# Fitting a minibinder to a nuclease-related domain

A methionine sits in a loop rich in leucine and glycine, next to a helix lined with lysine and arginine. This half greasy, half basic site belongs to the target, a nuclease-related domain-containing protein from Solirubrobacterales. None of the binders here was made or tested; their structures and binding effects are all predictions.

Target sequence: MDRGVPGASALREHARRKHNREQTRQAHPHIGGLLLALRDEPQHEQAFLRGARGEAAVAGSLEARTSDGPTVLLHDRRMPRGRGNIDHLAISPNGIFVIDAKDWKGKVSVSTPLLGKPKLLADGRDRTKRVDGLDRQVAAVESALGDAAQSWPIQGVFCFTKADLPMLGLGTTKIRSHLLLYRKALAKRLNASGPFTTAQIDAMARVLAGAFPPA

Starting minibinder: MKEIISIAEKLAEEFKDDAQIAQLSQGFQEKLLNLDEFFEYNEKEGKSQDKLKKLLKEAIDEFFSGLKKFNKDDQDKVAKFKEYERQMKAHL

Modelled complex:
Amino acid sequence: MDRGVPGASALREHARRKHNREQTRQAHPHIGGLLLALRDEPQHEQAFLRGARGEAAVAGSLEARTSDGPTVLLHDRRMPRGRGNIDHLAISPNGIFVIDAKDWKGKVSVSTPLLGKPKLLADGRDRTKRVDGLDRQVAAVESALGDAAQSWPIQGVFCFTKADLPMLGLGTTKIRSHLLLYRKALAKRLNASGPFTTAQIDAMARVLAGAFPPA
Amino acid sequence: MKEIISIAEKLAEEFKDDAQIAQLSQGFQEKLLNLDEFFEYNEKEGKSQDKLKKLLKEAIDEFFSGLKKFNKDDQDKVAKFKEYERQMKAHL
Repeated sequence: MDRGVPGASALREHARRKHNREQTRQAHPHIGGLLLALRDEPQHEQAFLRGARGEAAVAGSLEARTSDGPTVLLHDRRMPRGRGNIDHLAISPNGIFVIDAKDWKGKVSVSTPLLGKPKLLADGRDRTKRVDGLDRQVAAVESALGDAAQSWPIQGVFCFTKADLPMLGLGTTKIRSHLLLYRKALAKRLNASGPFTTAQIDAMARVLAGAFPPA
Repeated sequence: MKEIISIAEKLAEEFKDDAQIAQLSQGFQEKLLNLDEFFEYNEKEGKSQDKLKKLLKEAIDEFFSGLKKFNKDDQDKVAKFKEYERQMKAHL
């Protein structure tokens, strides 16, 4: 069973873009140098590096915090038909977690307008399309399980490392059915007792590793 | 923060068979763990802890106010909530 490498696909894309930029510079020294100077190279590379660091930070914490228990983690999974990647799947005693790692900074909130559906805001910007993405990932996992989806809870999670999450409000912070958690709180959920045995967890992990291969 | 988290765990264990208290406790424990993680981040970055300390105090107040309100007719539970609240606030 290939458990995947956290952030590997983002790191490969970063390396590919850096290589292409250096080839352009070497092939066209006067023009290539000017083009690189006019582009904010650190800004483009920072987007991929931040993505990889966010996934690696979440994965490292979850691996360390679940190592004594039966939870299986799968990293950097390929979605069908190139619809992006699932950052992490966790198969735990109390269900399957579909985890989207976010390295966002600033305030994150859930806004519920009087008319309409809840919105995910990050520094005042509407990020609700990311919620639609996680919905699709959860649905893909449900489809891959088939009839087993009736027995296995499937929970979407946004896992943040830097953002200011809401610290007030009774109960768990959610957008639609997805949880908003930091790494420690997510690990607590993964370690919670539940009805699934180690053998059942290992069998399900093999199913999901096959259905969602490394990206 | 370890002491406050430990007291919250004891409360959750004592009331694990009460579905409402268990659900509220889960959310509260998650917020304590979120705050603890952010305390560590701010310490590493050399940032002030003042906002987080205020949020911690507010989260404790909100949780126990909710517990007491939803269980106002059970004097034994309310007395236990007041004692847990006192223990947590001693570590602020």

The binder has 92 residues, so every higher number below belongs to the target. Binder helix 2 runs across the site, while helix 3 meets the loop around that methionine, Met167.

## 1. Positions 30, 31 and 70

The first mutant changes glutamate 30 to aspartate, lysine 31 to isoleucine and phenylalanine 70 to serine. Glu30 hydrogen-bonds to Thr172 and pairs with Arg189, Lys31 bonds to the backbone of Gly169 and Gly171, and Phe70 rests against Leu170.

It ranks worse than the start. Asp30 keeps the salt bridge but loses Thr172, Ile31 touches only Leu170, and Ser70 has no lasting contact. A looser hold on the loop is the likely cost.

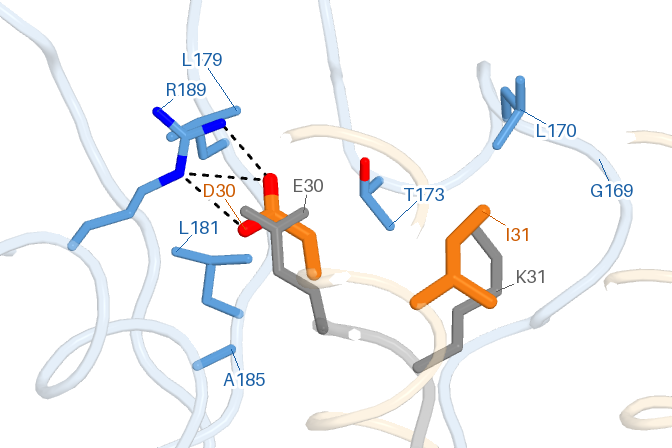
Lysine 31 to isoleucine and glutamate 30 to aspartate near Leu170, Leu181 and Arg189, with old side chains gray, new ones orange and target residues blue. Here and below, any dashes link polar atoms that lie close in one sampled model; a bond that most other predictions lack is treated as absent in the text.

## 2. Positions 30, 37 and 70

Here glutamate 30 goes to valine, glutamate 37 to aspartate and phenylalanine 70 to tryptophan. Glu30 engages Thr172 and Arg189, and Phe70 meets Leu170. Glu37 pairs with Arg183 and hydrogen-bonds to the backbone of Arg183 and Lys184.

The calculation strongly disfavors this mutant and cannot place it reliably. Valine has no charge to offer Arg189, and aspartate may be too short to reach the backbone at the start of the target helix.

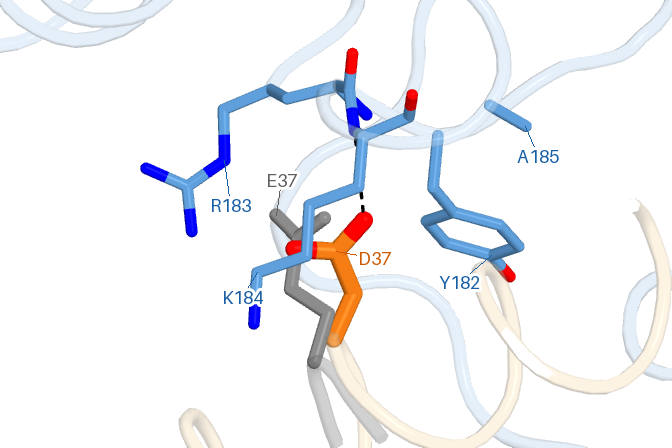
Glutamate 37 to aspartate, beside Tyr182, Arg183 and Lys184.

## 3. Positions 26 and 31

Glutamine 26 to tyrosine replaces a neighbor of Arg189, and lysine 31 to phenylalanine replaces a hydrogen-bond donor to the loop glycines.

The result is a much poorer predicted binder, with no trustworthy docked structure. Phenylalanine cannot supply lysine's hydrogen bonds, and either ring might crowd the interface.

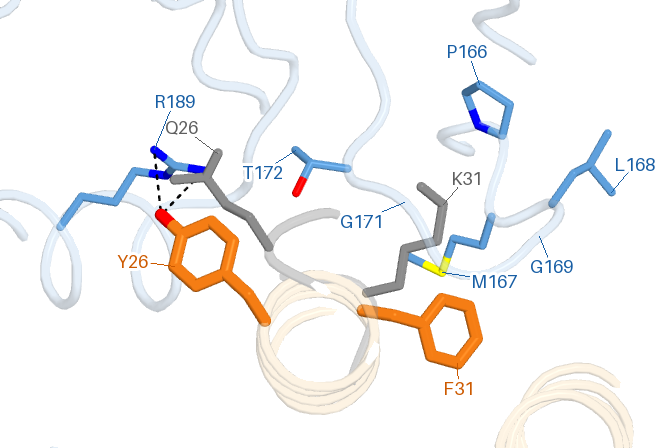
Lysine 31 to phenylalanine and glutamine 26 to tyrosine, with Met167, Gly169, Gly171 and Arg189.

## 4. Positions 30 and 62

Glutamate 30 to aspartate, opposite Thr172 and Arg189, now accompanies glutamate 62 to isoleucine. Glu62 lies along Leu168, Gly169 and Leu170 and bonds to the Gly169 backbone.

The ranking hardly moves, so the starting design stays. Asp30 still pairs with Arg189, and Ile62 covers the same loop residues without the hydrogen bond. Nonpolar packing may make up for the lost polar contacts.

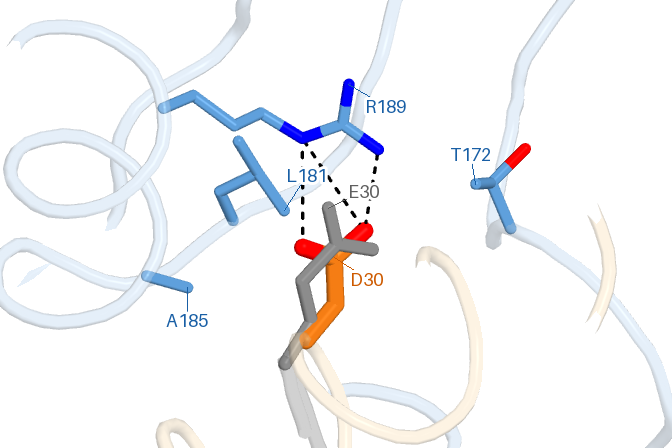
Glutamate 30 to aspartate, among Thr172, Leu181, Ala185 and Arg189.

## 5. Positions 30 and 55

Next come glutamate 30 to glutamine and leucine 55 to aspartate. The old residues pair with Arg189 and lean on Met167, respectively.

These mutations are predicted to diminish binding sharply, and no dependable complex emerges. Plausibly, neutralizing position 30 costs a salt bridge, while Asp55 puts a charge against a greasy methionine.

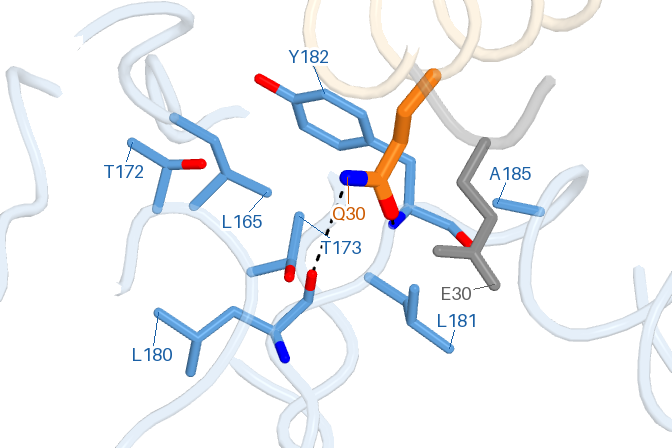
Glutamate 30 to glutamine, near Thr172, Leu181 and Ala185.

## 6. Positions 30 and 34

This mutant combines glutamate 30 to aspartate, again facing Thr172 and Arg189, with asparagine 34 to glutamine. Asn34 touches Met167 and Tyr182 and bonds to the latter's backbone.

It ranks better and becomes the best design so far. Asp30 holds both Thr172 and Arg189, and Gln34 reaches Leu165 while staying against Tyr182. Elsewhere, binder Glu9 pairs with Lys188 and Leu24 meets Leu170. Shortening one side chain and lengthening another a turn away may seat the helix better.

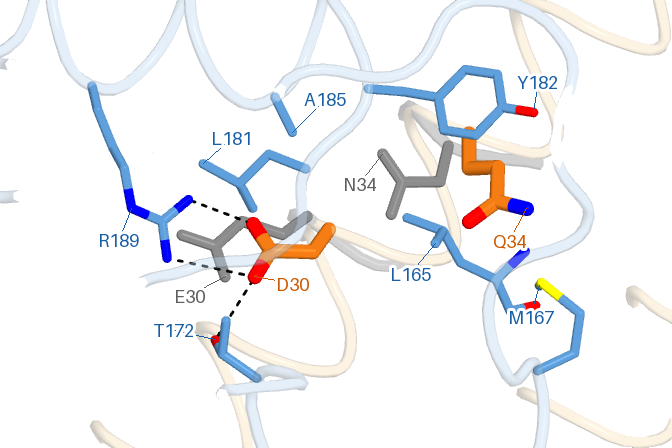
Glutamate 30 to aspartate and asparagine 34 to glutamine, with Leu165, Thr172, Tyr182 and Arg189.

## 7. Positions 9, 23 and 34

On that new background, glutamate 9 goes to aspartate, glutamine 23 to serine and glutamine 34 to tryptophan. Glu9 pairs with Lys188, Gln23 grazes Gly171, and Gln34 contacts Leu165 and Tyr182.

The mutant ranks far worse. Asp9 and Ser23 keep their predecessors' contacts, and Trp34 even adds Met167 and a hydrogen bond to Tyr182. However, Lys31 loses its bond to Gly171, so the bulky indole may be disturbing the loop.

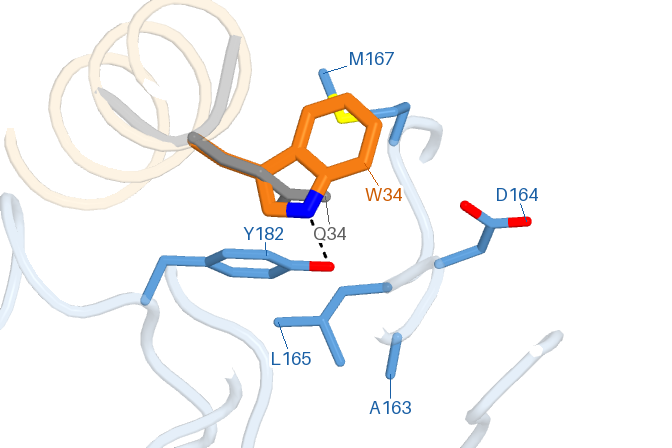
Glutamine 34 to tryptophan, beside Leu165, Met167 and Tyr182.

## 8. Positions 26, 31 and 40

The mutations are glutamine 26 to glutamate, lysine 31 to arginine and glutamate 40 to aspartate. Gln26 lies against Arg189, Lys31 bonds to the loop glycines, and Glu40 pairs with Lys184.

Predicted binding is essentially unchanged, and none is kept. Glu26 gains a salt bridge to Arg189, Arg31 preserves the backbone bonds, and Asp40 retains Lys184. Losing the links from Glu9 to Lys188 and from Asp30 to Thr172 may cancel any gain.

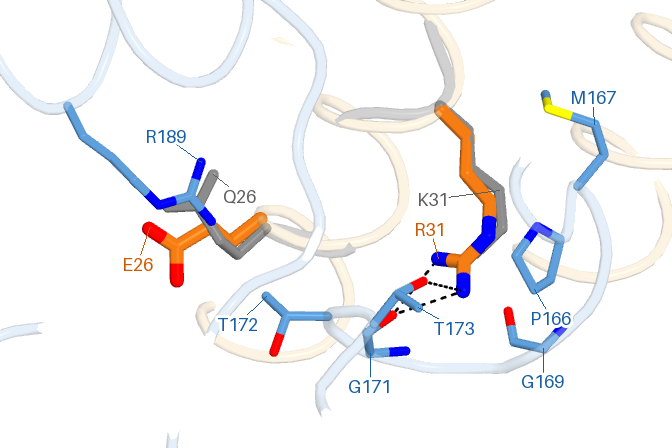
Lysine 31 to arginine and glutamine 26 to glutamate, near Gly169, Gly171, Thr173 and Arg189.

## 9. Positions 27, 33 and 34

Glycine 27 to valine joins leucine 33 to tyrosine and glutamine 34 to aspartate. Gly27 skims Gly171 and Thr172, Leu33 nestles among Lys184, Ala185 and Lys188, and Gln34 meets Leu165 and Tyr182.

The calculation heavily disfavors the combination, leaving its placement uncertain. A carboxylate beside Leu165 could be costly, as could extra bulk at 27 or 33, but the effects cannot be separated.

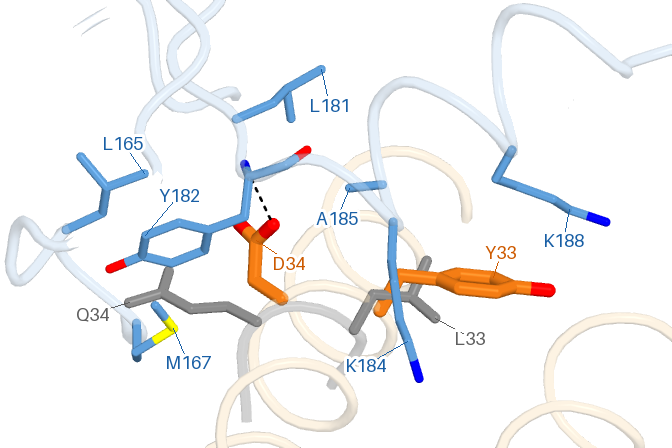
Glutamine 34 to aspartate and leucine 33 to tyrosine, with Leu165, Tyr182, Lys184 and Lys188.

## 10. Positions 26, 38 and 62

Now glutamine 26 goes to glutamate, phenylalanine 38 to arginine and glutamate 62 to isoleucine. Gln26 touches Arg189, Phe38 touches Tyr182, and Glu62 follows the loop from Leu168 to Leu170.

This is a better predicted binder, and all three mutations carry forward. Glu26 pairs with Arg189, Arg38 pairs with Asp164 while still lying on Tyr182, and Ile62 meets Leu168 and Leu170. Better charge matching probably helps, though no mutant isolates Arg38.

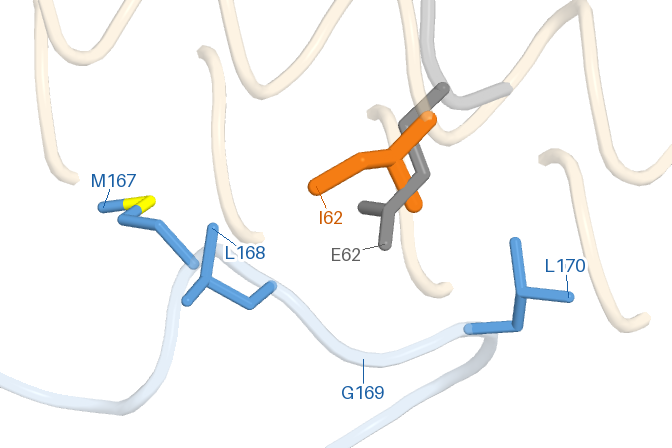
Glutamate 62 to isoleucine, alongside Leu168, Gly169 and Leu170.

## 11. Positions 31, 37 and 51

This mutant takes lysine 31 to glutamate, glutamate 37 to valine and lysine 51 to tyrosine. Lys31 contacts Met167 and bonds to Gly171, Glu37 grips Arg183 and Lys184, and Lys51 pairs with Asp164.

It ranks far below the best design so far. Glu31 shifts to Gly169, Val37 keeps its neighbors but none of the polar bonds, and Tyr51 finds no steady partner. The lost salt bridges and backbone hydrogen bonds are the likely cause.

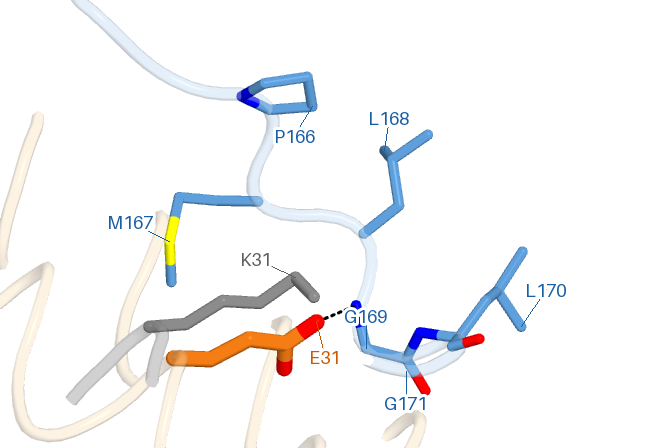
Lysine 31 to glutamate, by Met167, Gly169 and Gly171.

## 12. Positions 27, 31 and 34

Glycine 27 to alanine comes with lysine 31 to arginine and glutamine 34 to asparagine. Gly27 brushes Gly171 and Thr172, Lys31 holds Met167 and Gly171, and Gln34 touches Leu165, Met167 and Tyr182.

Together they are predicted to diminish binding greatly. Yet Ala27 fits against Gly171 and Thr172, Arg31 bonds extensively to the loop backbone, and Asn34 bonds to the Tyr182 backbone. The contacts do not explain this result.

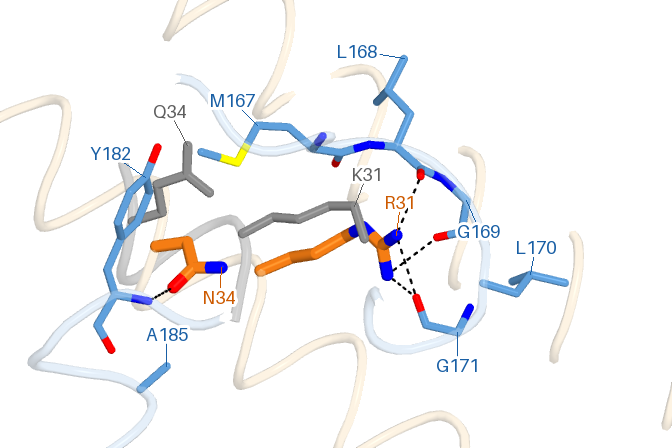
Lysine 31 to arginine and glutamine 34 to asparagine, with Met167, Gly169, Gly171 and Tyr182.

## 13. Positions 33, 59 and 70

Here leucine 33 goes to phenylalanine, alanine 59 to glutamine and phenylalanine 70 to leucine. Leu33 sits on the target helix, Ala59 just reaches Met167, and Phe70 contacts Leu170.

The mutant is a poorer predicted binder. Phe33 keeps the same neighbors and Gln59 bonds to the Met167 backbone, but Leu70 loses Leu170, and Ile62 loses both Leu168 and Leu170. Uncovering those leucines may outweigh the new bond.

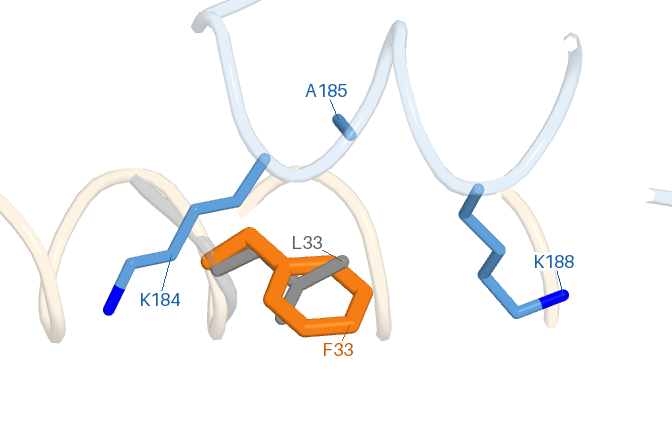
Leucine 33 to phenylalanine, against Lys184, Ala185 and Lys188.

## 14. Positions 26, 29 and 34

Glutamate 26 to glutamine and glutamine 34 to asparagine restore starting residues, alongside glutamine 29 to methionine. Glu26 pairs with Arg189, Gln29 touches Lys188, and Gln34 meets Leu165, Met167 and Tyr182.

The calculation shows no real preference, so the best design so far stands. Gln26 loses the salt bridge, Met29 stays on Lys188, and Asn34 bonds to the Tyr182 backbone. That bond and a renewed pairing of Glu9 with Lys188 may offset the losses.

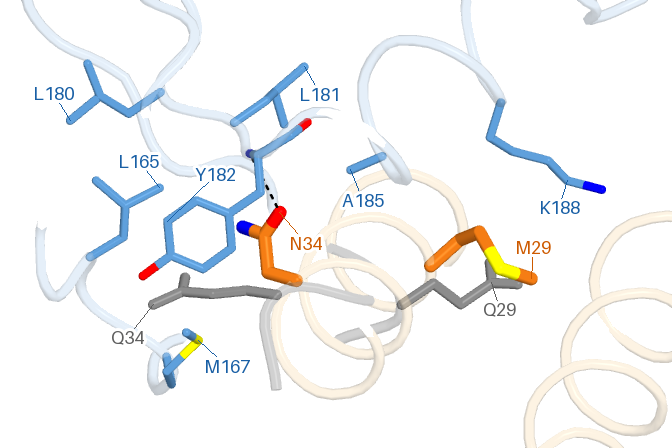
Glutamine 34 to asparagine and glutamine 29 to methionine, near Met167, Tyr182 and Lys188.

## 15. Positions 27, 35 and 59

The mutations are glycine 27 to glutamate, leucine 35 to alanine and alanine 59 to glutamate. Gly27 lightly contacts Gly171 and Thr172, while Leu35 presses on Met167 and Ala59 only grazes it.

The set is predicted to boost binding and is carried forward. Glu27 bonds to the Thr172 backbone and pairs with Lys174. Ala35 largely withdraws from Met167, but Glu59 lies against Met167 and Leu168 and bonds to the Gly169 backbone. These new loop contacts probably outweigh the losses, which include the salt bridge from Arg38 to Asp164.

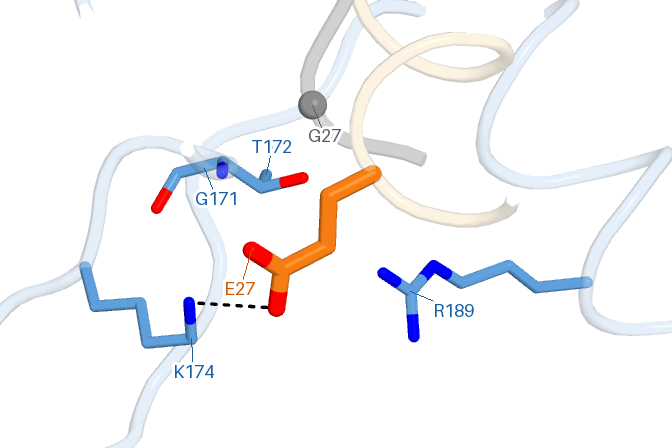
Glycine 27 to glutamate, with Gly171, Thr172 and Lys174.

## 16. Positions 34, 52 and 70

This mutant changes glutamine 34 to phenylalanine, leucine 52 to valine and phenylalanine 70 to tryptophan. Gln34 now touches Leu181, Tyr182 and Ala185 and bonds to the Tyr182 backbone. Leu52 skims Met167, and Phe70 meets Leu170.

It ranks worse and is set aside. Phe34 packs broadly but loses the hydrogen bond, Val52 has no stable contact, and Trp70 keeps Leu170. Glu27 also loses its bridge to Lys174, suggesting that added bulk shifts helix 2.

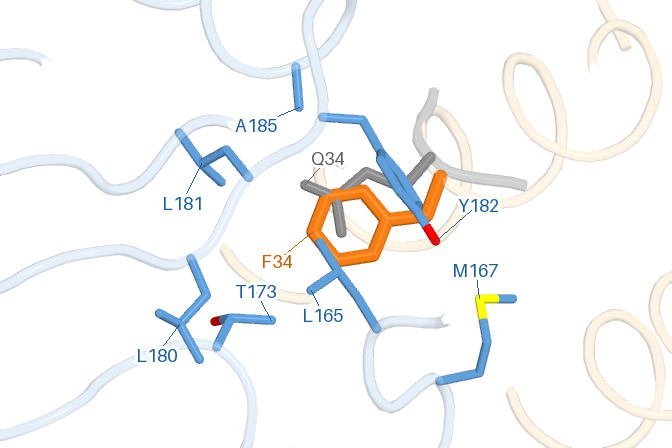
Glutamine 34 to phenylalanine, among Leu165, Met167, Leu181 and Tyr182.

## What this target wants from a binder

The best design overall is mutant 15, a far better predicted binder than the start, with a confidently modelled interface. It carries Asp30 and Gln34 from mutant 6, Glu26, Arg38 and Ile62 from mutant 10, and its own Glu27, Ala35 and Glu59.

Final sequence: MKEIISIAEKLAEEFKDDAQIAQLSEEFQDKLLQADERFEYNEKEGKSQDKLKKLLKEEIDIFFSGLKKFNKDDQDKVAKFKEYERQMKAHL

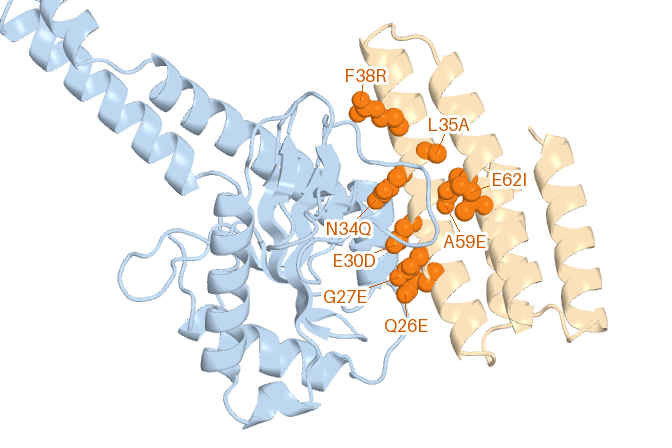
The final complex, with the target pale blue, the binder pale orange and side chains that differ from the start as orange spheres.

The predictions favor an acidic face on helix 2: Glu26 and Asp30 for Arg189, Glu27 for Lys174, Glu37 for Arg183 and the adjacent backbone, and Asp36 and Glu40 for Lys184. Among these sit a leucine at 33 against the target helix, an amide at 34 beside Tyr182, and an arginine at 38 reaching the backbone of Lys162 and Ala163.

At the Met167 loop, they favor backbone hydrogen bonds from Lys31 and Glu59, with nonpolar cover from Leu24, Leu55, Ile62 and Phe70.

They disfavor mutants that remove the negative charge at 30 or the positive charge at 31, shorten 37, put rings at 33 or 34, place aspartate at 34 or 55, or replace Phe70. Because every mutant combines mutations, each of these preferences remains an inference.